The target is a Cna B-type domain-containing protein from Bacillus.

Target sequence: PVAGYESKVSGTDITNTKVAKLTVEGTKTWNDNQATDRPSSIKVDLLQNGKVVDIKEVTAETNWKYTFEKLQAYDAEGKAYKYGVKEQPVAGYESKVKGYDITNTKVGET

Starting minibinder sequence: LSLYEAFMEELRDIFQNFIGMVAYNLEQMKKLRKSAAAVKASGKSKKKKRKELRQLRQQFRSVMRQLYDDIQDFFADIREALAAYRAALQ

Modelled complex:
């Protein structure tokens, strides 16, 4: 056994720990007094540095929660990505995004 | 990277993100205008057309509010980046 064995251990997975994964998650809330014409689903666009890179359909089946998992935290040059979300427009509702949380408020007569 | 270079790169990232957010909202406005034209050209009753156009106008206002929020976030990001740079120069 010689000292060379310790350097082999230090040279492996340490360099891979710089590739971080992150999660964007949020909750959809409805300010519509439980309207009977509420859509059964909505679509959330995930934007990475301002470009749409993924879309998720969000329904009551997940209690109006959504998650984008295993996202790259850094680009190829090591710079952090900026992530945002936008909701595709929903008839009869105004959409407000705060962070990753989305609230739709029913507008017009009912 | 130097402090100045890191600051300039943060500014570029802030602008790139803002430009993308604006482009997203402009595309949504384009889609809403196309939907309004389709409603106007449809064979639906006058009552249904008025209801649908009202809903589209509200969606348009919602997109405009999101654009306003994006602009405020942009300036907040700029202020934060500048403050951090000035603090680092202390």
């Amino acid at each position: 056994p010689v000292a060379g064995y310790e350097s082999k251990v230090s040279g492996t997975d340490i360099t891979n720990t710089k590739v971080a994964k992150l999660t964007v998650e949020g909750t959809k809330t409805w300010n519509d007094n439980q309207a009977t014409d509420r859509p059964s689903s909505i679509k959330v666009d995930l934007l990475q540095n301002g470009k749409v890179v993924d879309i998720k359909e969000v329904t009551a089946e997940t209690n109006w929660k959504y998650t984008f998992e295993k996202l790259q935290a850094y680009d190829a040059e090591g710079k952090a990505y900026k992530y945002g979300v936008k909701e595709q427009p929903v008839a009869g509702y105004e959409s407000k995004v705060k962070g990753y949380d989305i609230t739709n408020t029913k507008v017009g007569e009912t | 990277l130097s402090l100045y270079e890191a600051f300039m790169e943060e500014l570029r990232d802030i602008f790139q993100n803002f430009i993308g957010m604006v482009a997203y909202n402009l595309e949504q406005m384009k889609k809403l205008r196309k939907s309004a034209a389709a409603v106007k050209a449809s064979g639906k009753s006058k009552k249904k057309k008025r209801k649908e156009l009202r809903q589209l106008r509200q969606q348009f206002r919602s997109v405009m509010r999101q654009l306003y929020d994006d602009i405020q976030d942009f300036f907040a990001d700029i202020r934060e980046a500048l403050a951090a740079y000035r603090a680092a120069l202390q």

All structures and outcomes here are computed rather than measured, so every statement about binding rests on a predicted interface.

The starting design serves as the reference, and the first variant adds Q59L and S62E in binder helix 2. It ranks higher. Leucine lies against the same target loop as the glutamine did, P89, V90 and A91, and plausibly suits these nonpolar residues better. Glutamate keeps serine's contact with target E94 and its hydrogen bond to the backbone of target S95. Binder V63 also comes to rest on target P89. Neither mutation can take the credit alone, and both enter the reference.

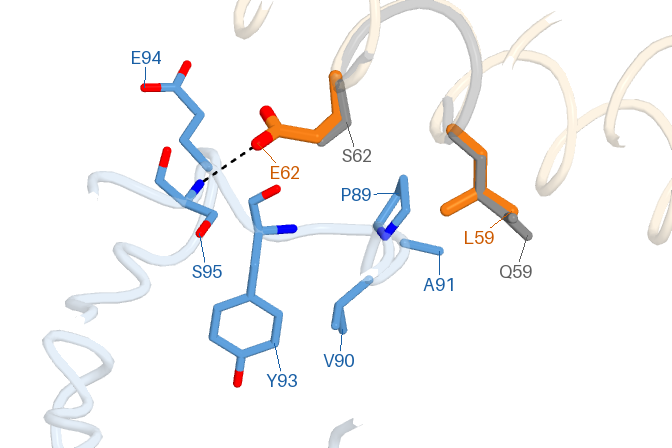
Q59L and S62E beside target P89, V90, A91, E94 and S95, with the old binder laid onto the new pose, old side chains in gray, new ones in orange and target residues in blue. Here and below, any dashes link polar atoms that lie close in one sampled model; the description keeps to bonds found in a majority of the models.

With G20Y in helix 1, predicted affinity decreases sharply. The binder's glycine only grazes target G50, and the tyrosine variant cannot be placed on the target with confidence. A large ring may not fit so close to the target's loop, though there are no reliable new contacts to confirm this.

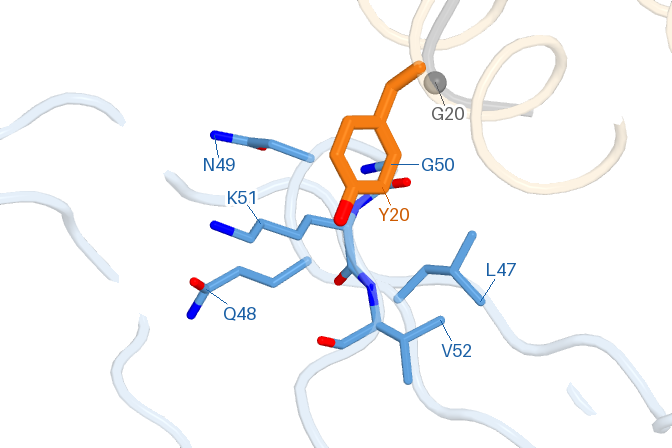
G20Y near target N49, G50 and K51, with the variant laid onto the reference pose.

Q66Y, in helix 2, ranks lower than the reference. Glutamine hydrogen-bonds to target K86 and the backbone of S95. Tyrosine instead bonds to the backbone of target E87 and leans on S95, while binder V63 loses contact with target P89. New polar contacts elsewhere do not compensate, suggesting that the slimmer amide fits this site better.

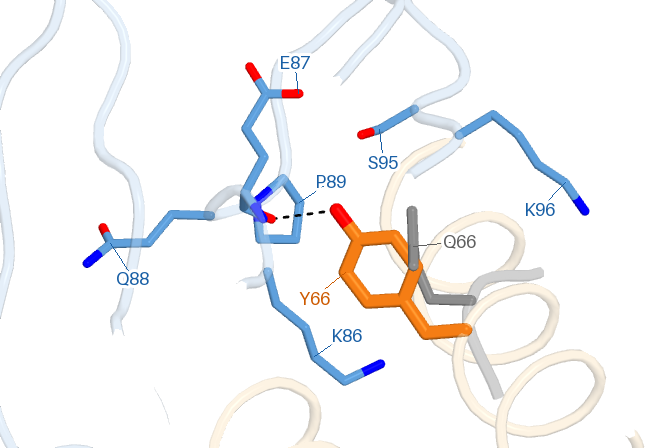
Q66Y among target K86, E87, P89 and S95.

Combining G20S and L59I makes the modelled interface deteriorate badly. Serine only brushes target N49 and G50. Isoleucine keeps target P89 and A91 but lets go of V90, and binder M21 comes away from target L47. Both helices lose some nonpolar contact, but the damage cannot be assigned to either mutation.

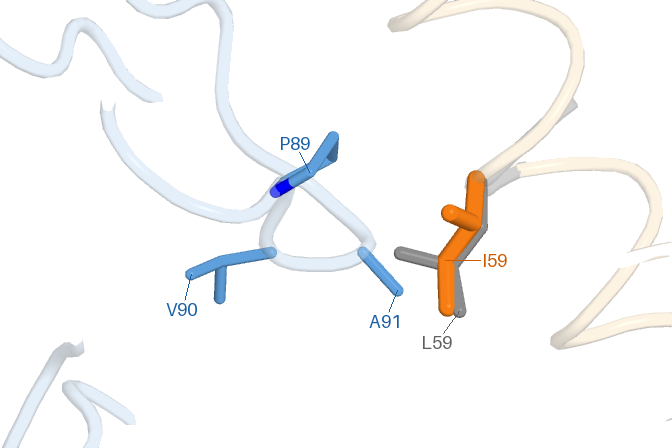
L59I beside target P89, V90 and A91.

The helix 1 variant N25L is predicted to bind far more weakly. Asparagine sits at the very edge of contact with target K86, and leucine yields no trustworthy model of the complex. A nonpolar group may be unwelcome near that charged lysine, but such a faint original contact does little to explain so large an effect.

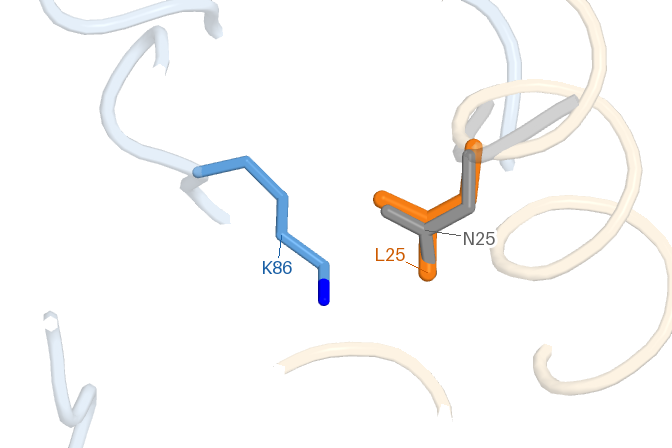
N25L near target K86, with the variant laid onto the reference pose.

Next come N17S and E62A, and predicted affinity decreases. Binder N17 rests against target K82, whereas serine has no lasting partner. Alanine gives up glutamate's contact with target E94 and its bond to the S95 backbone, and merely skims P89, V90 and Y93. The salt bridge from binder D13 to target K79 also disappears. Both shorter side chains appear to fall short of the target.

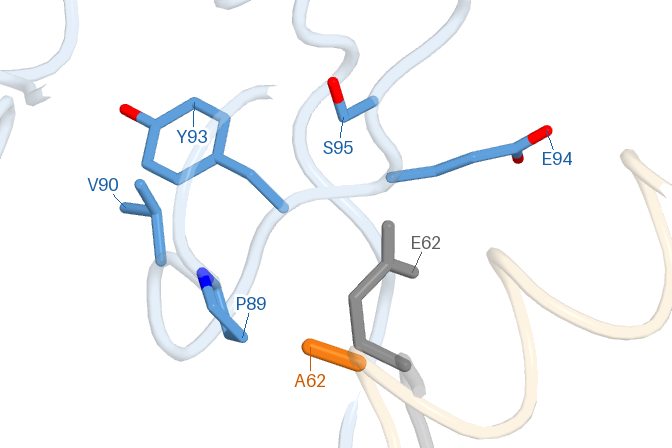
E62A with target P89, V90, Y93, E94 and S95.

When M21L and Q28F are made together in helix 1, the modelled interface improves. Leucine trades methionine's contact with target L47 for light touches on L47, G50 and K86. Glutamine 28 hardly reaches target D45 and P89, while phenylalanine settles against P89, a common pairing of an aromatic ring with proline. Binder Q58 also gains a hydrogen bond to the backbone of target G92. The separate contributions are unresolved, and both mutations are carried forward.

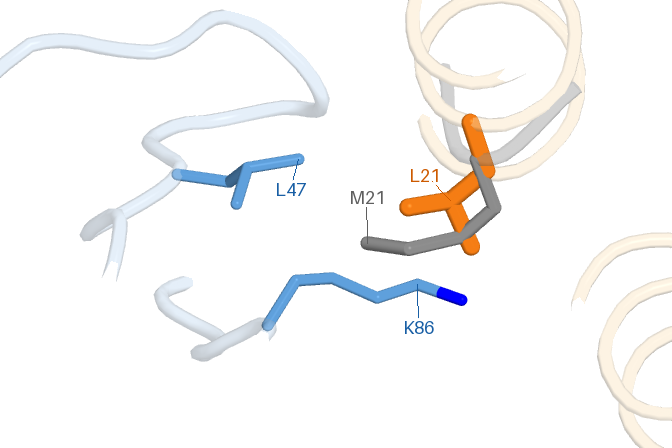
M21L near target L47 and K86.

The G20N variant is predicted to bind more tightly. Where glycine only grazed target G50, asparagine hydrogen-bonds to the backbone of N49 and fits against G50 and K51. Neighbouring binder L21 now rests on target G50 too. An amide seems to offer the reach and polarity this loop can use, without the bulk of tyrosine. N20 joins the reference.

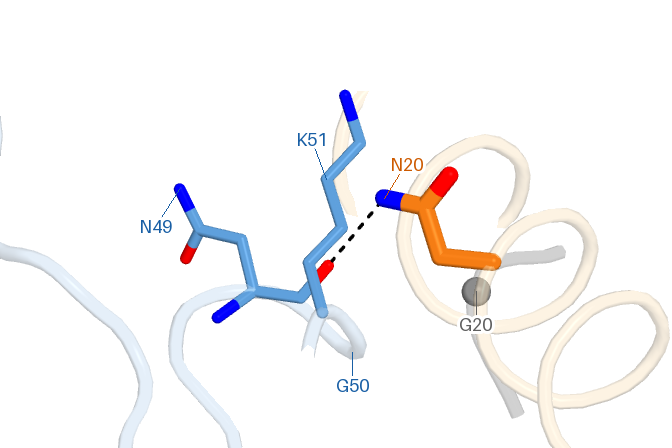
G20N beside target N49, G50 and K51.

V63A with D70E, both in helix 2, ranks much lower. In the reference, valine contacts target P89 and aspartate forms a salt bridge with target K86. The variant has no dependable docked position, so its contacts cannot be read. Alanine removes nonpolar surface and glutamate puts the charge on a longer arm, and either could be responsible.

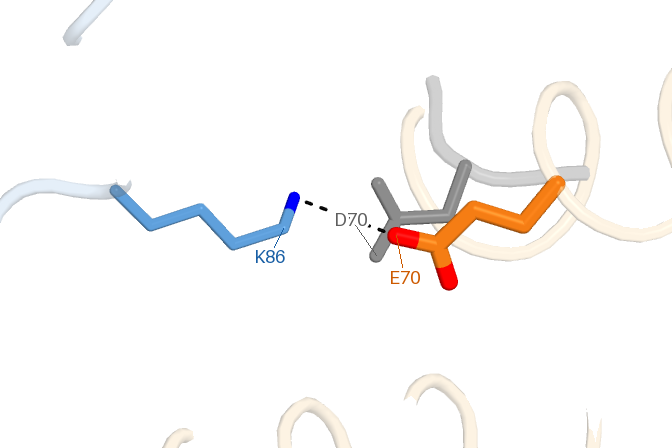
D70E and target K86.

R12D leaves predicted affinity essentially unchanged. Neither arginine nor aspartate makes a persistent contact with the target from this helix 1 position, which probably explains why even a charge reversal has so little effect. The reference keeps R12.

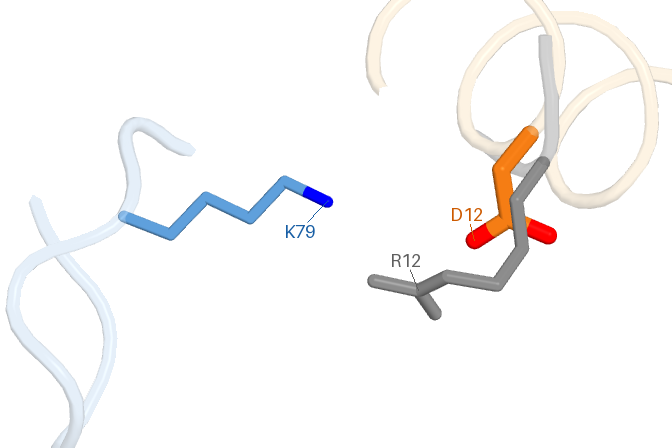
R12D shown with target K79.

After N20S and Q58N, the modelled interface deteriorates markedly. Serine still meets target G50 but loses the contact with K51 and the bond to the N49 backbone. At binder position 58, glutamine lies against target A91 and bonds to the G92 backbone, while the shorter asparagine scarcely reaches G92 and E109. Binder Q66 also loses its bond to target K86. Both variants containing S20 have fared very poorly, but each carries a second mutation, so serine's role is uncertain.

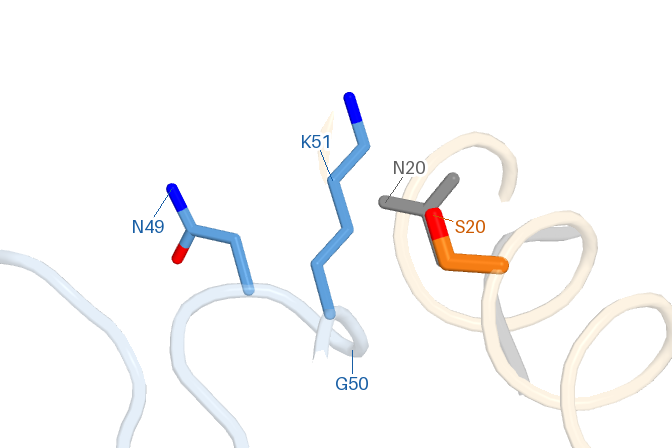
N20S beside target N49, G50 and K51.

V63I ranks about level with the reference. Valine and isoleucine are both branched and nonpolar, and both sit against target P89. The extra carbon apparently fits without adding anything useful, and V63 stays.

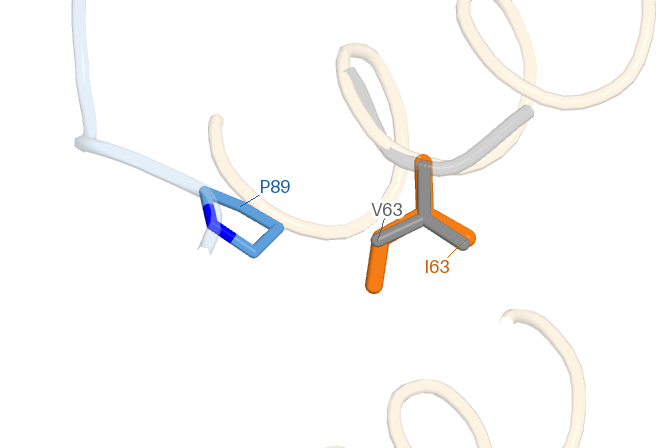
V63I next to target P89.

With F28N, the modelled interface is about as good as before. Phenylalanine covers target Q88 and P89, whereas asparagine makes only glancing contact with P89. The lost contact costs little, so the ring looks dispensable in this background. That hints that M21L mattered in the earlier pair, without establishing it. F28 remains in the reference.

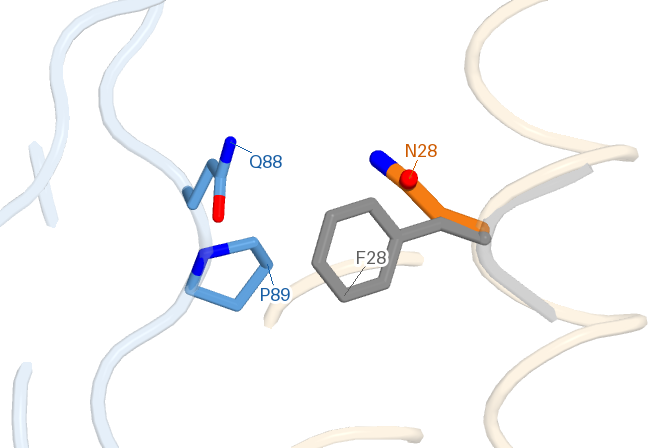
F28N beside target Q88 and P89.

The pair N17Y and L59M increases predicted affinity. Binder N17, which by now hydrogen-bonds to the backbone of target G50, gives way to a ring spread across N49, G50 and K82. Methionine keeps leucine's contacts with target P89 and A91 but not V90, and a salt bridge between binder D77 and target K82 is lost. Tyrosine's broader coverage is a plausible source of the gain, though it is not tested alone. Both mutations pass into the reference.

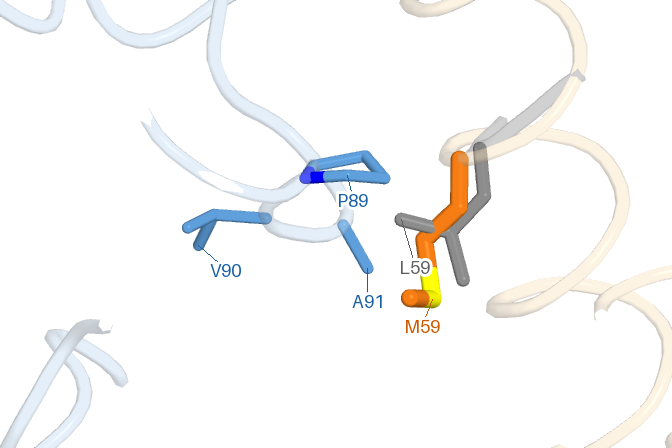
L59M beside target P89, V90 and A91.

A variant carrying M59G and R61E in helix 2 is predicted to bind more weakly. Glycine abandons methionine's contacts with target P89 and A91, and glutamate loses arginine's hydrogen bond to target T110. Neither new residue engages the target consistently. Glycine also tends to destabilize helices, which may add to the cost.

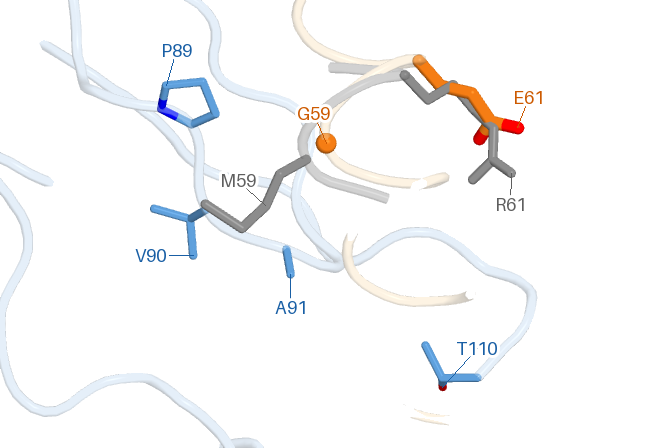
M59G and R61E with target P89, V90, A91 and T110.

E62R ranks lower. Glutamate contacts target P89 and E94 and bonds to the S95 backbone. Arginine turns to other partners, forming a salt bridge with target E87 and hydrogen bonds to its backbone and to S95. Meanwhile, binder R65 loses its hold on target E94 and the S95 backbone. The new salt bridge looks attractive in isolation, but it seems not to repay the disruption around it.

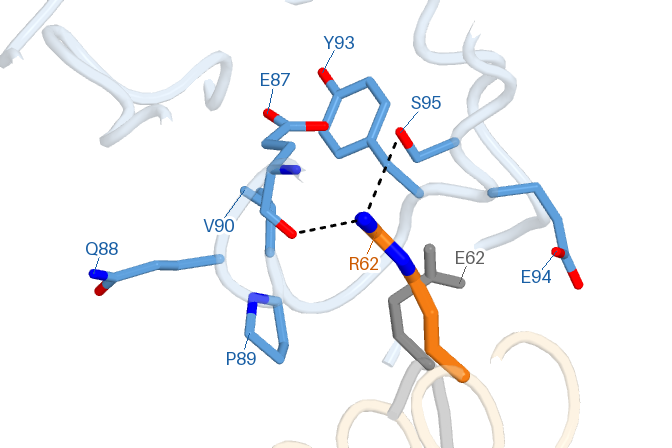
E62R among target E87, P89, E94 and S95.

Predicted affinity decreases with Q58W and Q66D. Tryptophan keeps target A91 and extends over V107, G108 and E109, but lacks glutamine's bond to the G92 backbone. Aspartate forms a salt bridge with target K86 while giving up the bond to the S95 backbone, and binder V63 slips off target P89. Added surface and charge pairing may be poor substitutes for those backbone bonds, although the mutations cannot be judged separately.

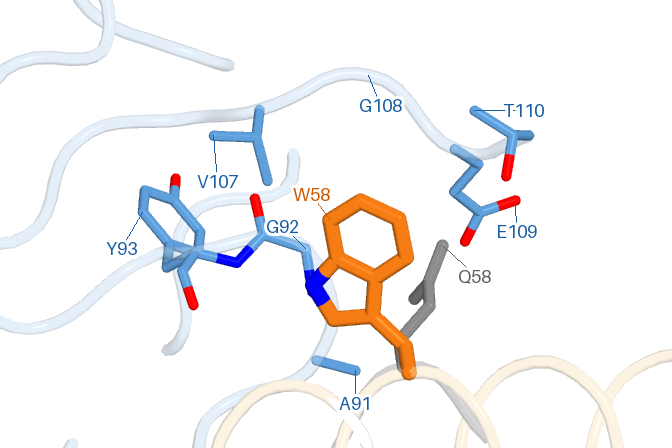
Q58W with target A91, G92, V107, G108 and E109.

The R61L variant is predicted to bind about as tightly as the reference. Leucine drops the hydrogen bond to target T110 and finds no regular partner, while binder R65 gains a salt bridge with target E94. The T110 bond thus appears expendable, which points toward M59G as the likelier problem in the M59G and R61E pair, though glutamate's charge could also matter. R61 is retained.

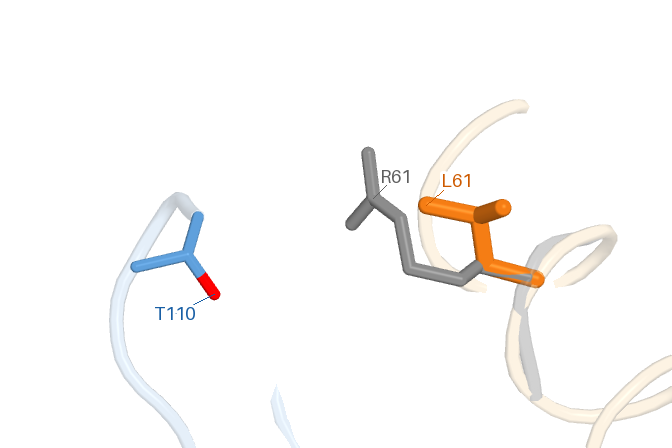
R61L near target T110.

L21N makes the modelled interface deteriorate. Leucine rests on target G50, but asparagine sits only loosely near L47, G50 and K86, and binder Q66 loses its hydrogen bond to target K86. Since the two side chains are similar in size, the result suggests that this position benefits from being nonpolar.

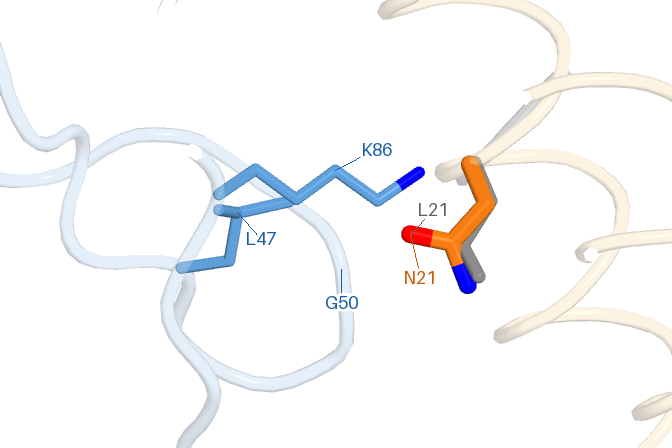
L21N near target L47, G50 and K86.

The best design overall is the reference reached with N17Y and L59M. It differs from the start by N17Y, G20N, M21L, Q28F, Q59M and S62E, ranks far higher, and has a confidently predicted interface.

Final sequence: LSLYEAFMEELRDIFQYFINLVAYNLEFMKKLRKSAAAVKASGKSKKKKRKELRQLRQMFREVMRQLYDDIQDFFADIREALAAYRAALQ

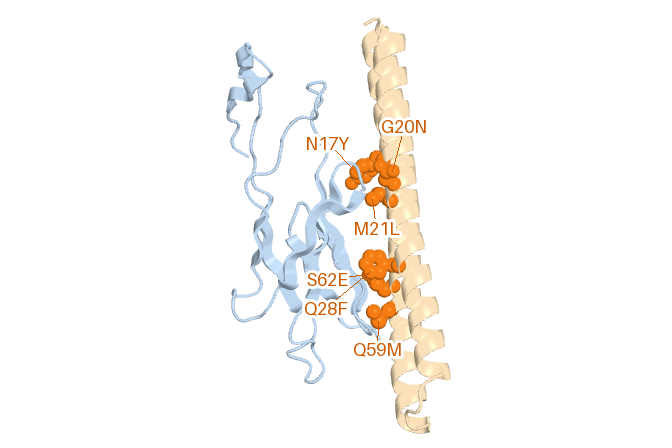
The whole final complex, with the target in pale blue, the binder in pale orange and side chains that differ from the start as orange spheres.

On binder helix 1, the predictions favor close coverage of the target loop at N49 and G50. The clearest evidence is for asparagine at position 20, where it bonds to the target backbone, and for nonpolar leucine over asparagine at 21. Tyrosine at 17 is supported as part of a pair. Binder Y24 contacts target D45, L47, V52 and K86 in both the starting and final designs, but is never varied.

On helix 2, they favor nonpolar side chains facing target P89 and A91, with methionine or leucine at 59 and valine or isoleucine at 63. Around these, the best design uses Q58 to bond to the backbone of target G92, and E62, R65 and Q66 to bond to that of target S95. Binder acids complete the interface, with E9 and D13 pairing with target K79, D69 with K96 and D70 with K86, though none is tested alone. Binder positions 12, 28 and 61 tolerate the single mutations tried.

The predictions argue against tyrosine at binder positions 20 and 66, leucine at 25 and arginine at 62. Paired mutations also warn, less directly, against serine at 20 and against shortening the side chains at 17, 58, 59, 62 and 63. In these models, a new salt bridge or a larger contact patch tends not to help when existing bonds to the target backbone are lost along the way.